Biochemist: The target is SoxY, a thiosulfate oxidation carrier protein from an unclassified Bradyrhizobium: MDLVKQLTGKTPTASDRLHLVMPRSFPNGYTVPLTLAIDSPMTEADHVRHVSVLAPRNPLIEVATFHFLPQRSEPRVSTRIRLAEPQYVLAMAEMNDGTLLMTETWVEVATNGCK

The starting nanobody, numbered sequentially along its chain, is: QVQLQESGGGLVQAGGSLTLSCAVSGLISRINAMGWFRQAPGKEREFVAAIRLEFGILYYTDSVKGRFTISRDNAKNTVFLQMNSLKPEDTAVYYCAALRPRPGSSVRNRDEYDYWGQGTQVTVSS

Co-folded model of the target and the binder:
């Protein structure tokens, strides 16, 4: 199943411009740290519009969406999310020109995470 | 118990195009990613492109970005590599490979792949 294509109508390519930093292993799935950063000057000509975080093994796959405004927002988020089980966490950024950036990272967590 | 069979290799002039195919049979439900690797004479087998099947994410080595496209046809259990704007440096034996799910596996790392095809020769003349 092409989850991202089903959600967006696009086939995503992995990108070095989108950074998803999470611990390789965390003792529980309730409050796993997450940092997102996008390489962008955040001008009207070049900015990120939003970033979605997906956890395909969670009951609710779309965990969060963060919106950014050019010249007002830093292209960076630090937060915590719930992971139901060990999985690849996906980050997906839409740039102002419609380009879809994607990255993934593996996170080990205890198996009785969020519901 | 997964079998991979490449096809579509051949001789092509620089600037030309080829489409490689990889037919997949056997225990297909146990494949998490499909990749293309290549090996030029005297060099190590190197990563070219991959698709993580669960999520549909595409990966490319830098030297082929914008020229090569990996895709798949779920109905036919086939993975493709469309190669455009071919250069003599693309000359190699191209291998299709399949990766079973493993925690933290990298689609770019040839040592992570469990199943390999026999390879198909691509030769790009100047």
């Amino acid at each position: 199943m092409d989850l991202v294509k089903q959600l967006t109508g696009k086939t995503p390519t992995a990108s070095d411009r989108l950074h998803l930093v999470m611990p390789r292993s965390f003792p529980n799935g309730y409050t796993v740290p997450l940092t997102l950063a996008i390489d962008s000057p955040m001008t009207e000509a070049d900015h990120v519009r939003h970033v979605s975080v997906l956890a395909p093994r969670n009951p609710l796959i779309e965990v969060a969406t963060f919106h950014f405004l050019p010249q007002r927002s830093e292209p960076r988020v630090s937060t915590r999310i719930r992971l139901a089980e060990p999985q690849y966490v996906l980050a997906m950024a839409e740039m102002n020109d419609g380009t879809l950036l994607m990255t993934e990272t593996w996170v080990e967590v205890a198996t009785n995470g969020c519901k | 118990q997964v079998q991979l069979q490449e096809s579509g290799g051949g001789l092509v002039q620089a600037g030309g195009s080829l489409t490689l195919s990889c037919a997949v049979s056997g225990l297909i439900s146990r494949i998490n990613a499909m990749g293309w690797f290549r090996q030029a004479p005297g060099k190590e087998r190197e990563f070219v492109a991959a698709i993580r099947l669960e999520f549909g994410i595409l990966y490319y080595t830098d030297s082929v970005k914008g020229r090569f496209t990996i895709s798949r046809d779920n109905a036919k259990n086939t993975v493709f590599l469309q190669m455009n704007s071919l250069k003599p440096e693309d000359t190699a034996v191209y291998y299709c490979a399949a990766l079973r799910p493993r925690p933290g596996s990298s689609v770019r790392n040839r040592d992570e792949y469990d199943y390999w095809g026999q390879g198909t020769q691509v030769t790009v003349s100047s």

Structural biologist: All structures and changes in binding here are computed, not measured.

Biochemist: The first step is R52Y/G56S/G104L. What do those binder residues touch?

Structural biologist: In CDR2, R52 hydrogen-bonds to the target's Y88 and forms a salt bridge with its E104, while G56 brushes D2, T11 and P12. G104, in CDR3, grazes R24, Y88 and W106. Predicted binding is much weaker, with no reliable pose to show which swap matters. The starting design remains the incumbent.

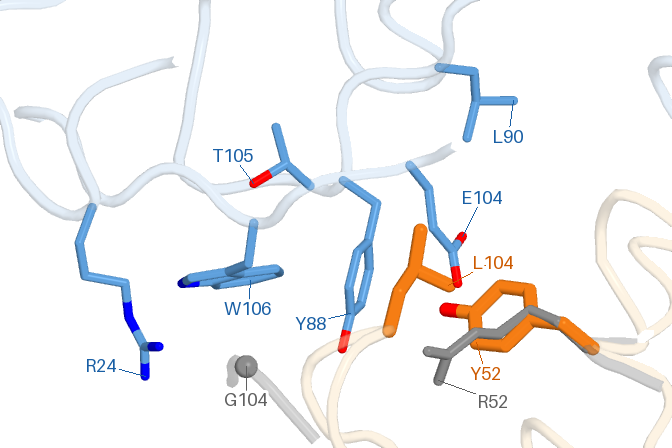
G104L and R52Y on the earlier pose near target Y88, E104 and W106, with old side chains gray, new ones orange and target residues blue. Throughout, dashed lines are the polar contacts of just the one model drawn; the text counts only contacts that most of the models share.

Biochemist: What about R52K/G56E, at the same two CDR2 positions?

Structural biologist: It underperforms badly in silico, and its placement is uncertain. Lysine keeps the positive charge, so charge at 52 is evidently not enough here. Glutamate at 56 might crowd the target or repel its D2.

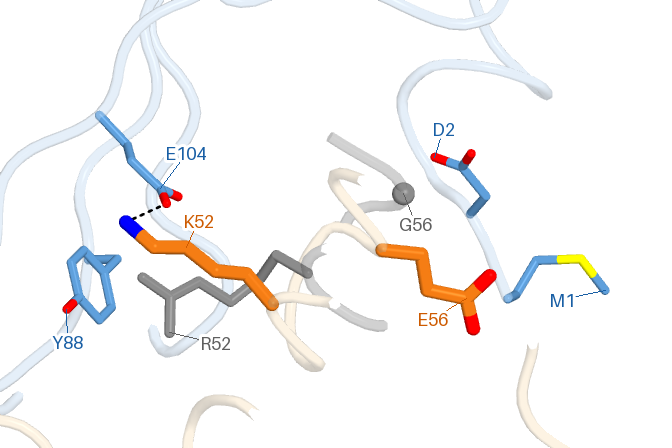
R52K and G56E with target D2, Y88 and E104.

Biochemist: And F55N/Y59L, also in CDR2?

Structural biologist: F55 rests against the target's P56, Y88 and L90; Y59 lies on its A14 and hydrogen-bonds to E104. The pair comes out far behind in the prediction, without a dependable pose. Losing either a hydrophobic ring or a hydrogen-bonding hydroxyl could be responsible.

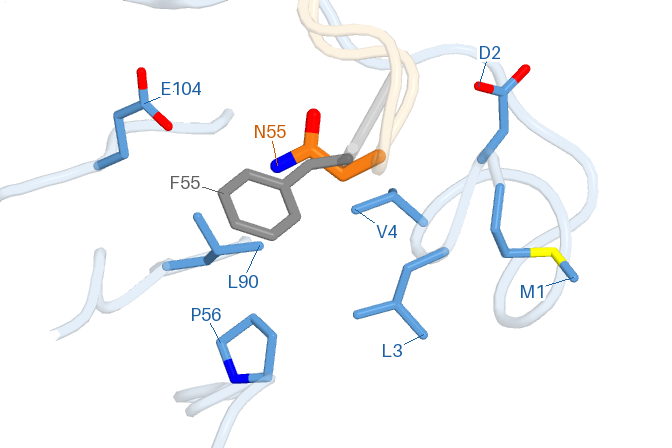
F55N on the earlier pose, near target P56, L90 and E104.

Biochemist: How does L58F/Y59H/G104W fare?

Structural biologist: Besides the Y59 and G104 contacts, this involves L58, which leans on the target's T11 and pairs backbone to backbone with P12 and A14. The variant is predicted to bind far worse and cannot be placed reliably. Reshaping 58 and 59 may disturb that pairing.

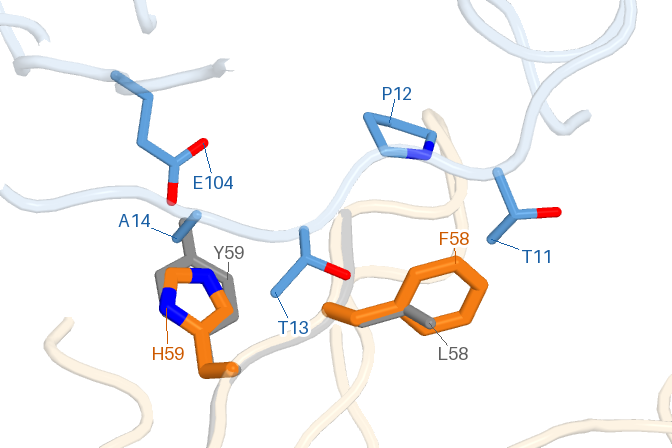
L58F and Y59H on the earlier pose, beside target T11 to A14 and E104.

Biochemist: Next is L53W/G56W.

Structural biologist: L53, in CDR2, only skims the target's M1 and D2, and G56 is similarly peripheral. Predicted binding falls sharply, leaving no trustworthy pose. Perhaps two tryptophans cannot fit, or the CDR2 turn needs glycine's backbone freedom at 56.

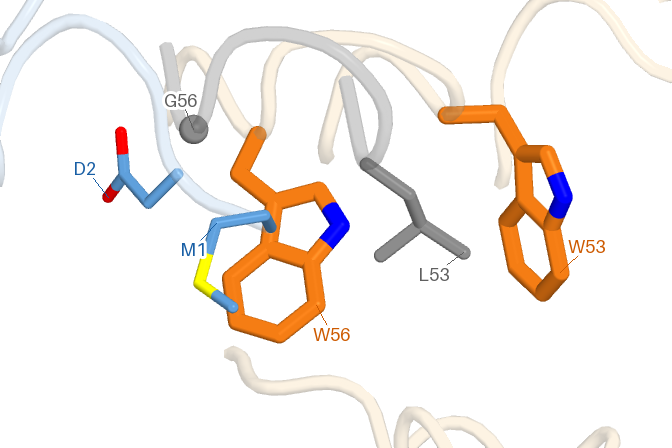
G56W and L53W beside target M1 and D2.

Biochemist: What happens with Y59N/P103D?

Structural biologist: Y59 bonds to the target's E104, and P103, in CDR3, sits against its W106. This one comes out behind in the prediction, with its pose unresolved. Asparagine may be too short to replace tyrosine, and aspartate is a poor partner for a tryptophan face.

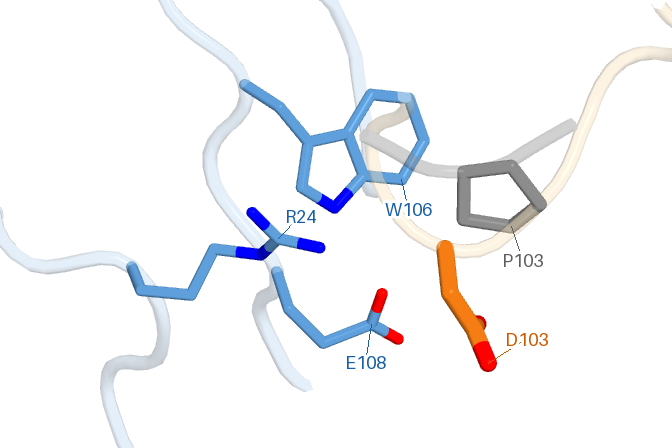
P103D with target R24, W106 and E108.

Biochemist: And F55Y/G104D/S105N?

Structural biologist: F55 occupies the target patch around L90, G104 makes glancing contacts, and S105, in CDR3, hydrogen-bonds to the target's Y88 through backbone and side chain. Predicted binding is weaker, and no convincing pose emerges. Burying a hydroxyl at 55 could be costly, but the CDR3 swaps are equally suspect.

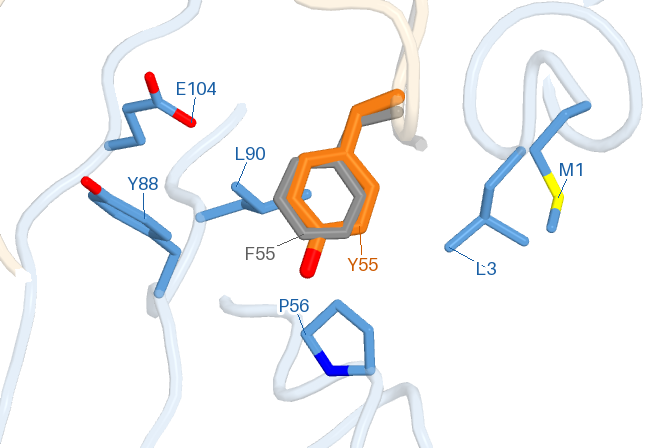
F55Y among target P56, Y88, L90 and E104.

Biochemist: What does E54R/G104P do?

Structural biologist: E54, in CDR2, forms a salt bridge with the target's R57, while G104 lies near its W106. The variant underperforms in silico and has no settled pose. Charge reversal would set arginine against arginine, and proline may overconstrain CDR3.

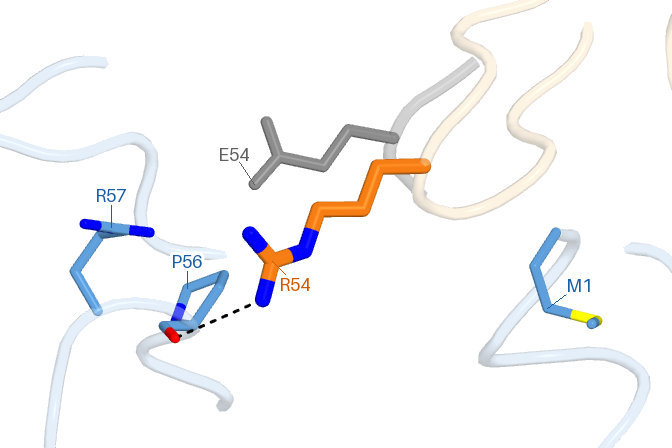
E54R near target P56 and R57.

Biochemist: Now L58S/Y59D.

Structural biologist: Both original residues lie along the target's loop from T11 to A14. The result is far behind in the prediction, again with no reliable placement. Serine offers less hydrophobic surface, and aspartate would put negative charge near the target's E104.

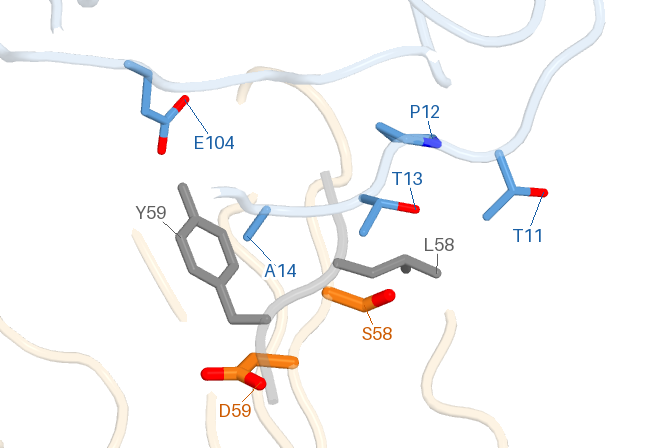
L58S and Y59D with target T11 to A14 and E104.

Biochemist: How about L53I/F55K?

Structural biologist: L53 hardly reaches the target, whereas F55 nestles against its P56, Y88 and L90. Predicted binding is much weaker and the pose uncertain. I suspect the charged lysine on that hydrophobic patch, though isoleucine is not tested alone.

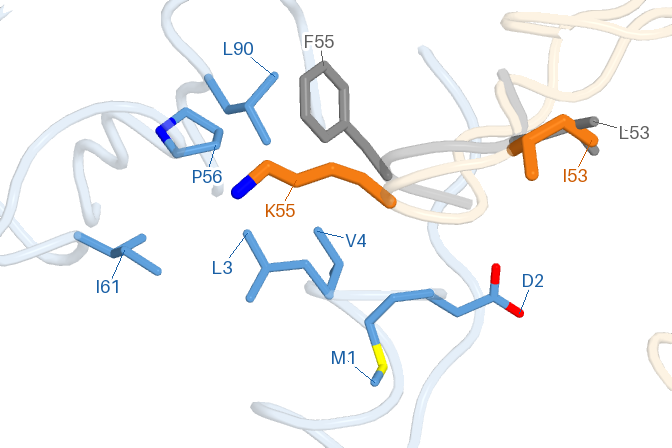
F55K and L53I on the earlier pose, near target M1, P56 and L90.

Biochemist: And L53F/G104H?

Structural biologist: Both replace light contacts, L53 with the target's N-terminus and G104 with its R24, Y88 and W106. Predicted binding is essentially unchanged, so the incumbent stays. F53 merely brushes D2, while H104 hydrogen-bonds to R24 and lies against it. The binder's F55 picks up V4, and its I57 trades M102 for L90. Both positions can evidently accept a ring, but the new contacts bring no net gain.

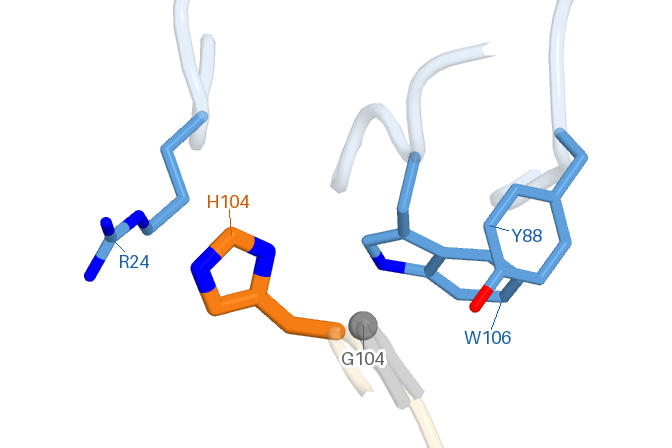
G104H with target R24, Y88 and W106.

Biochemist: What of R52W/E54H/L58I?

Structural biologist: R52 and E54 make salt bridges to the target's E104 and R57, and L58 pairs with its loop backbone. The variant is predicted to bind far worse, with no credible pose. Tryptophan's bulk, the altered charges or isoleucine's branching near the backbone could each contribute.

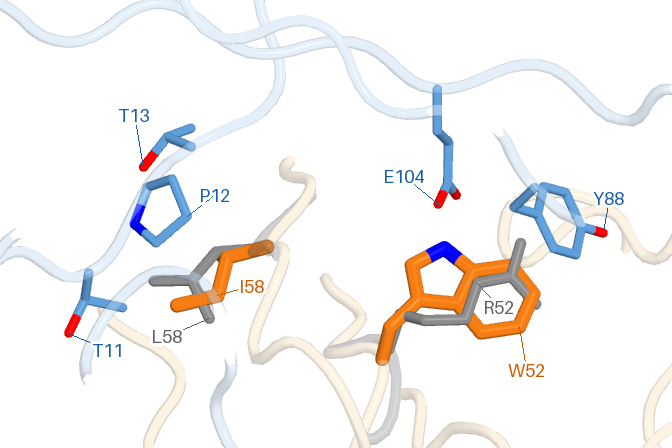
R52W and L58I on the earlier pose, near target T11, P12, Y88 and E104.

Biochemist: Next comes I57L/P103Y/S106R.

Structural biologist: The binder's I57, in CDR2, touches the target's A14, M102 and E104. P103 rests on W106, and the binder's S106, in CDR3, has no lasting contact. This outperforms the start in silico and becomes the incumbent. L57 keeps the old contacts and adds P12, L90 and T103; Y103 still lies on W106, and R106 makes no persistent contact. Elsewhere, the binder's N32 hydrogen-bonds to Y88, E54 settles against Y88, and F55 reaches E104. Leucine plausibly fills the space between the target's loop and strands better, though no swap is isolated.

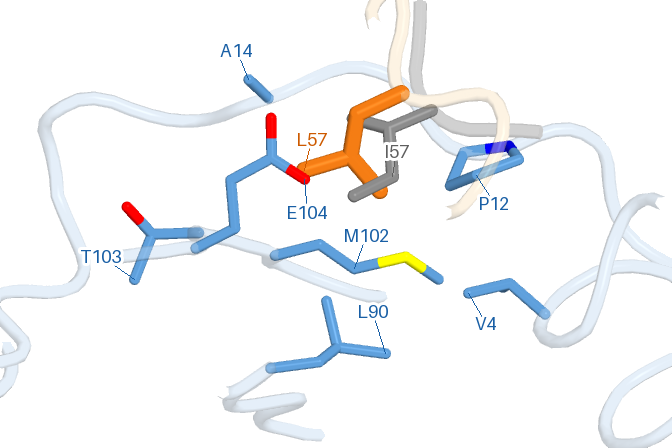
I57L among target P12, A14, L90, M102, T103 and E104.

Biochemist: On that incumbent, what does F55Q/L58Y do?

Structural biologist: F55 now contacts the target's L3, P56, Y88, V89, L90 and E104, while L58 retains T11 and its backbone pairing. Predicted binding drops steeply, and the pose is unresolved. Polar glutamine seems ill suited to such hydrophobic surroundings, and tyrosine may fit poorly at 58.

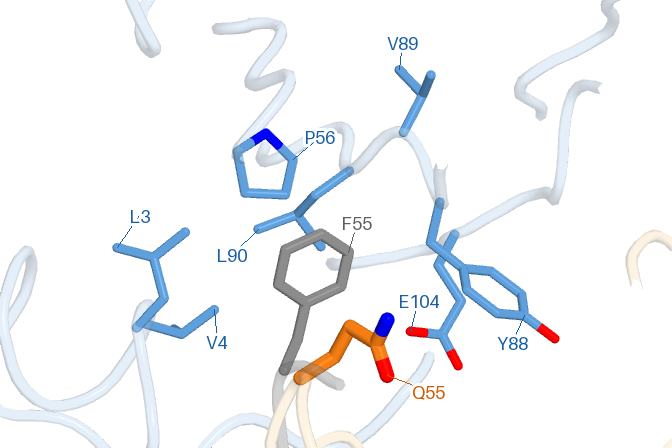
F55Q on the earlier pose, near target L3, P56, Y88 and L90.

Biochemist: And F55I/L58V/Y59N?

Structural biologist: These alter the same two contacts, plus Y59's hold on the target's A14 and E104. The design comes out far behind in the prediction, with no dependable pose. Positions 55 and 58 stay hydrophobic, so shape may matter too, although losing Y59 could suffice.

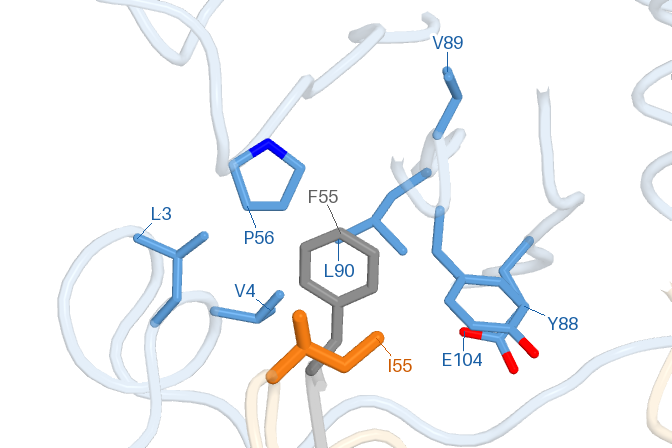
F55I among target L3, V4, P56, Y88 and L90.

Biochemist: What about R52G/Y103G?

Structural biologist: R52 has its hydrogen bond to the target's Y88 and salt bridge to E104, and Y103 lies against W106. Predicted binding is stronger, making this the incumbent. G52 only grazes E104, while G103's backbone hydrogen-bonds to the target's R24. The binder's P101 now meets W106, E54 meets P56 and F55 meets V4, though N32 loses its bond to Y88. So the salt bridge is dispensable in this setting. Removing bulk may let the loops settle better, and the earlier losses involving 52 may reflect poor fit or the accompanying swaps.

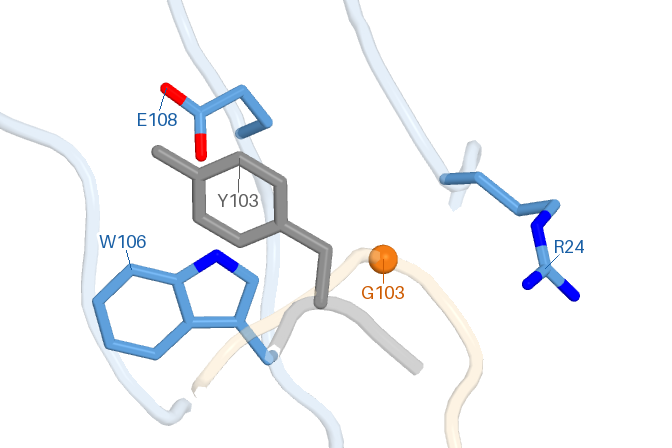
Y103G with target R24, W106 and E108.

Biochemist: Then L57M/P101G/G104S?

Structural biologist: L57 sits between the target's P12 and A14 and its strand residues L90 and M102 to E104. In CDR3, P101 rests on W106, and G104 now pairs with W106's backbone. The variant is predicted to bind better and takes over as incumbent. M57 gains T13 and gives up L90, G101 just brushes Y88, and S104 lies against the target's E104, hydrogen-bonding to its backbone. The binder's L58 and Y60 also gain T13.

Against that, the binder's N32 leaves Y88, E54 leaves P56, G103 loses its R24 bond, and D62 approaches the target's like-charged D16. Flexible methionine and a small hydrogen-bonding serine may improve the fit, but the three swaps cannot be separated.

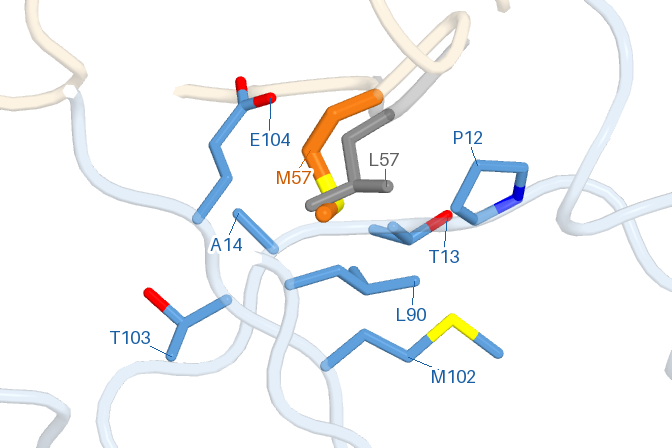
L57M among target P12, T13, A14, M102, T103 and E104.

Biochemist: Which design is best overall?

Structural biologist: That one, carrying R52G/I57M/P101G/P103G/G104S/S106R relative to the start. It has a confidently modelled interface and is predicted to bind far better than the starting design: QVQLQESGGGLVQAGGSLTLSCAVSGLISRINAMGWFRQAPGKEREFVAAIGLEFGMLYYTDSVKGRFTISRDNAKNTVFLQMNSLKPEDTAVYYCAALRGRGSSRVRNRDEYDYWGQGTQVTVSS

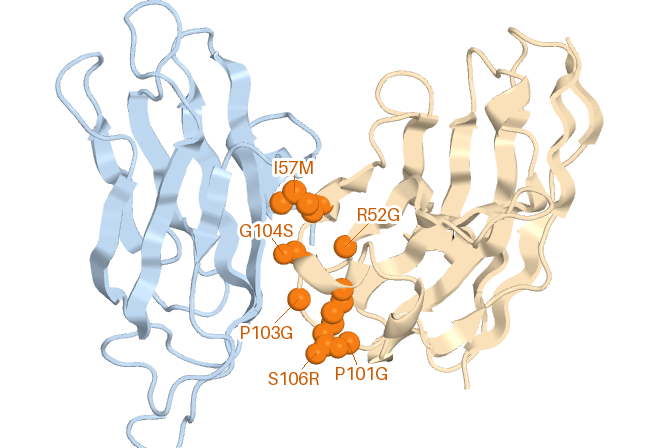
The final complex, with the target pale blue, the binder pale orange and side chains that differ from the start as orange spheres.

Biochemist: So what does this target want from a binder?

Structural biologist: The predictions favor an interface carried largely by CDR2. They favor phenylalanine at 55 against the target's V4, P56, Y88 and L90, and leucine or methionine at 57 between its loop and strands. Leucine at 58 pairs with the backbone of P12 and A14, and tyrosine at 59 hydrogen-bonds to E104. Every variant replacing the binder's E54, F55, G56, L58 or Y59 falls behind, though always with several swaps at once.

They also favor glycine at 52 and small residues at 101, 103 and 104, which may help CDR3 reach the target's strands. There the binder's R102 lies on Y88 and W106 and hydrogen-bonds through its backbone to R24, G103's backbone bonds to Y88, and S104 bonds to the backbone of E104.

The predictions argue against polar or charged residues at 55, any side chain at 56, and shorter ones at 59. Two like-charge pairs remain possible liabilities: the binder's D62 near the target's D16, and its R106 near the target's R24.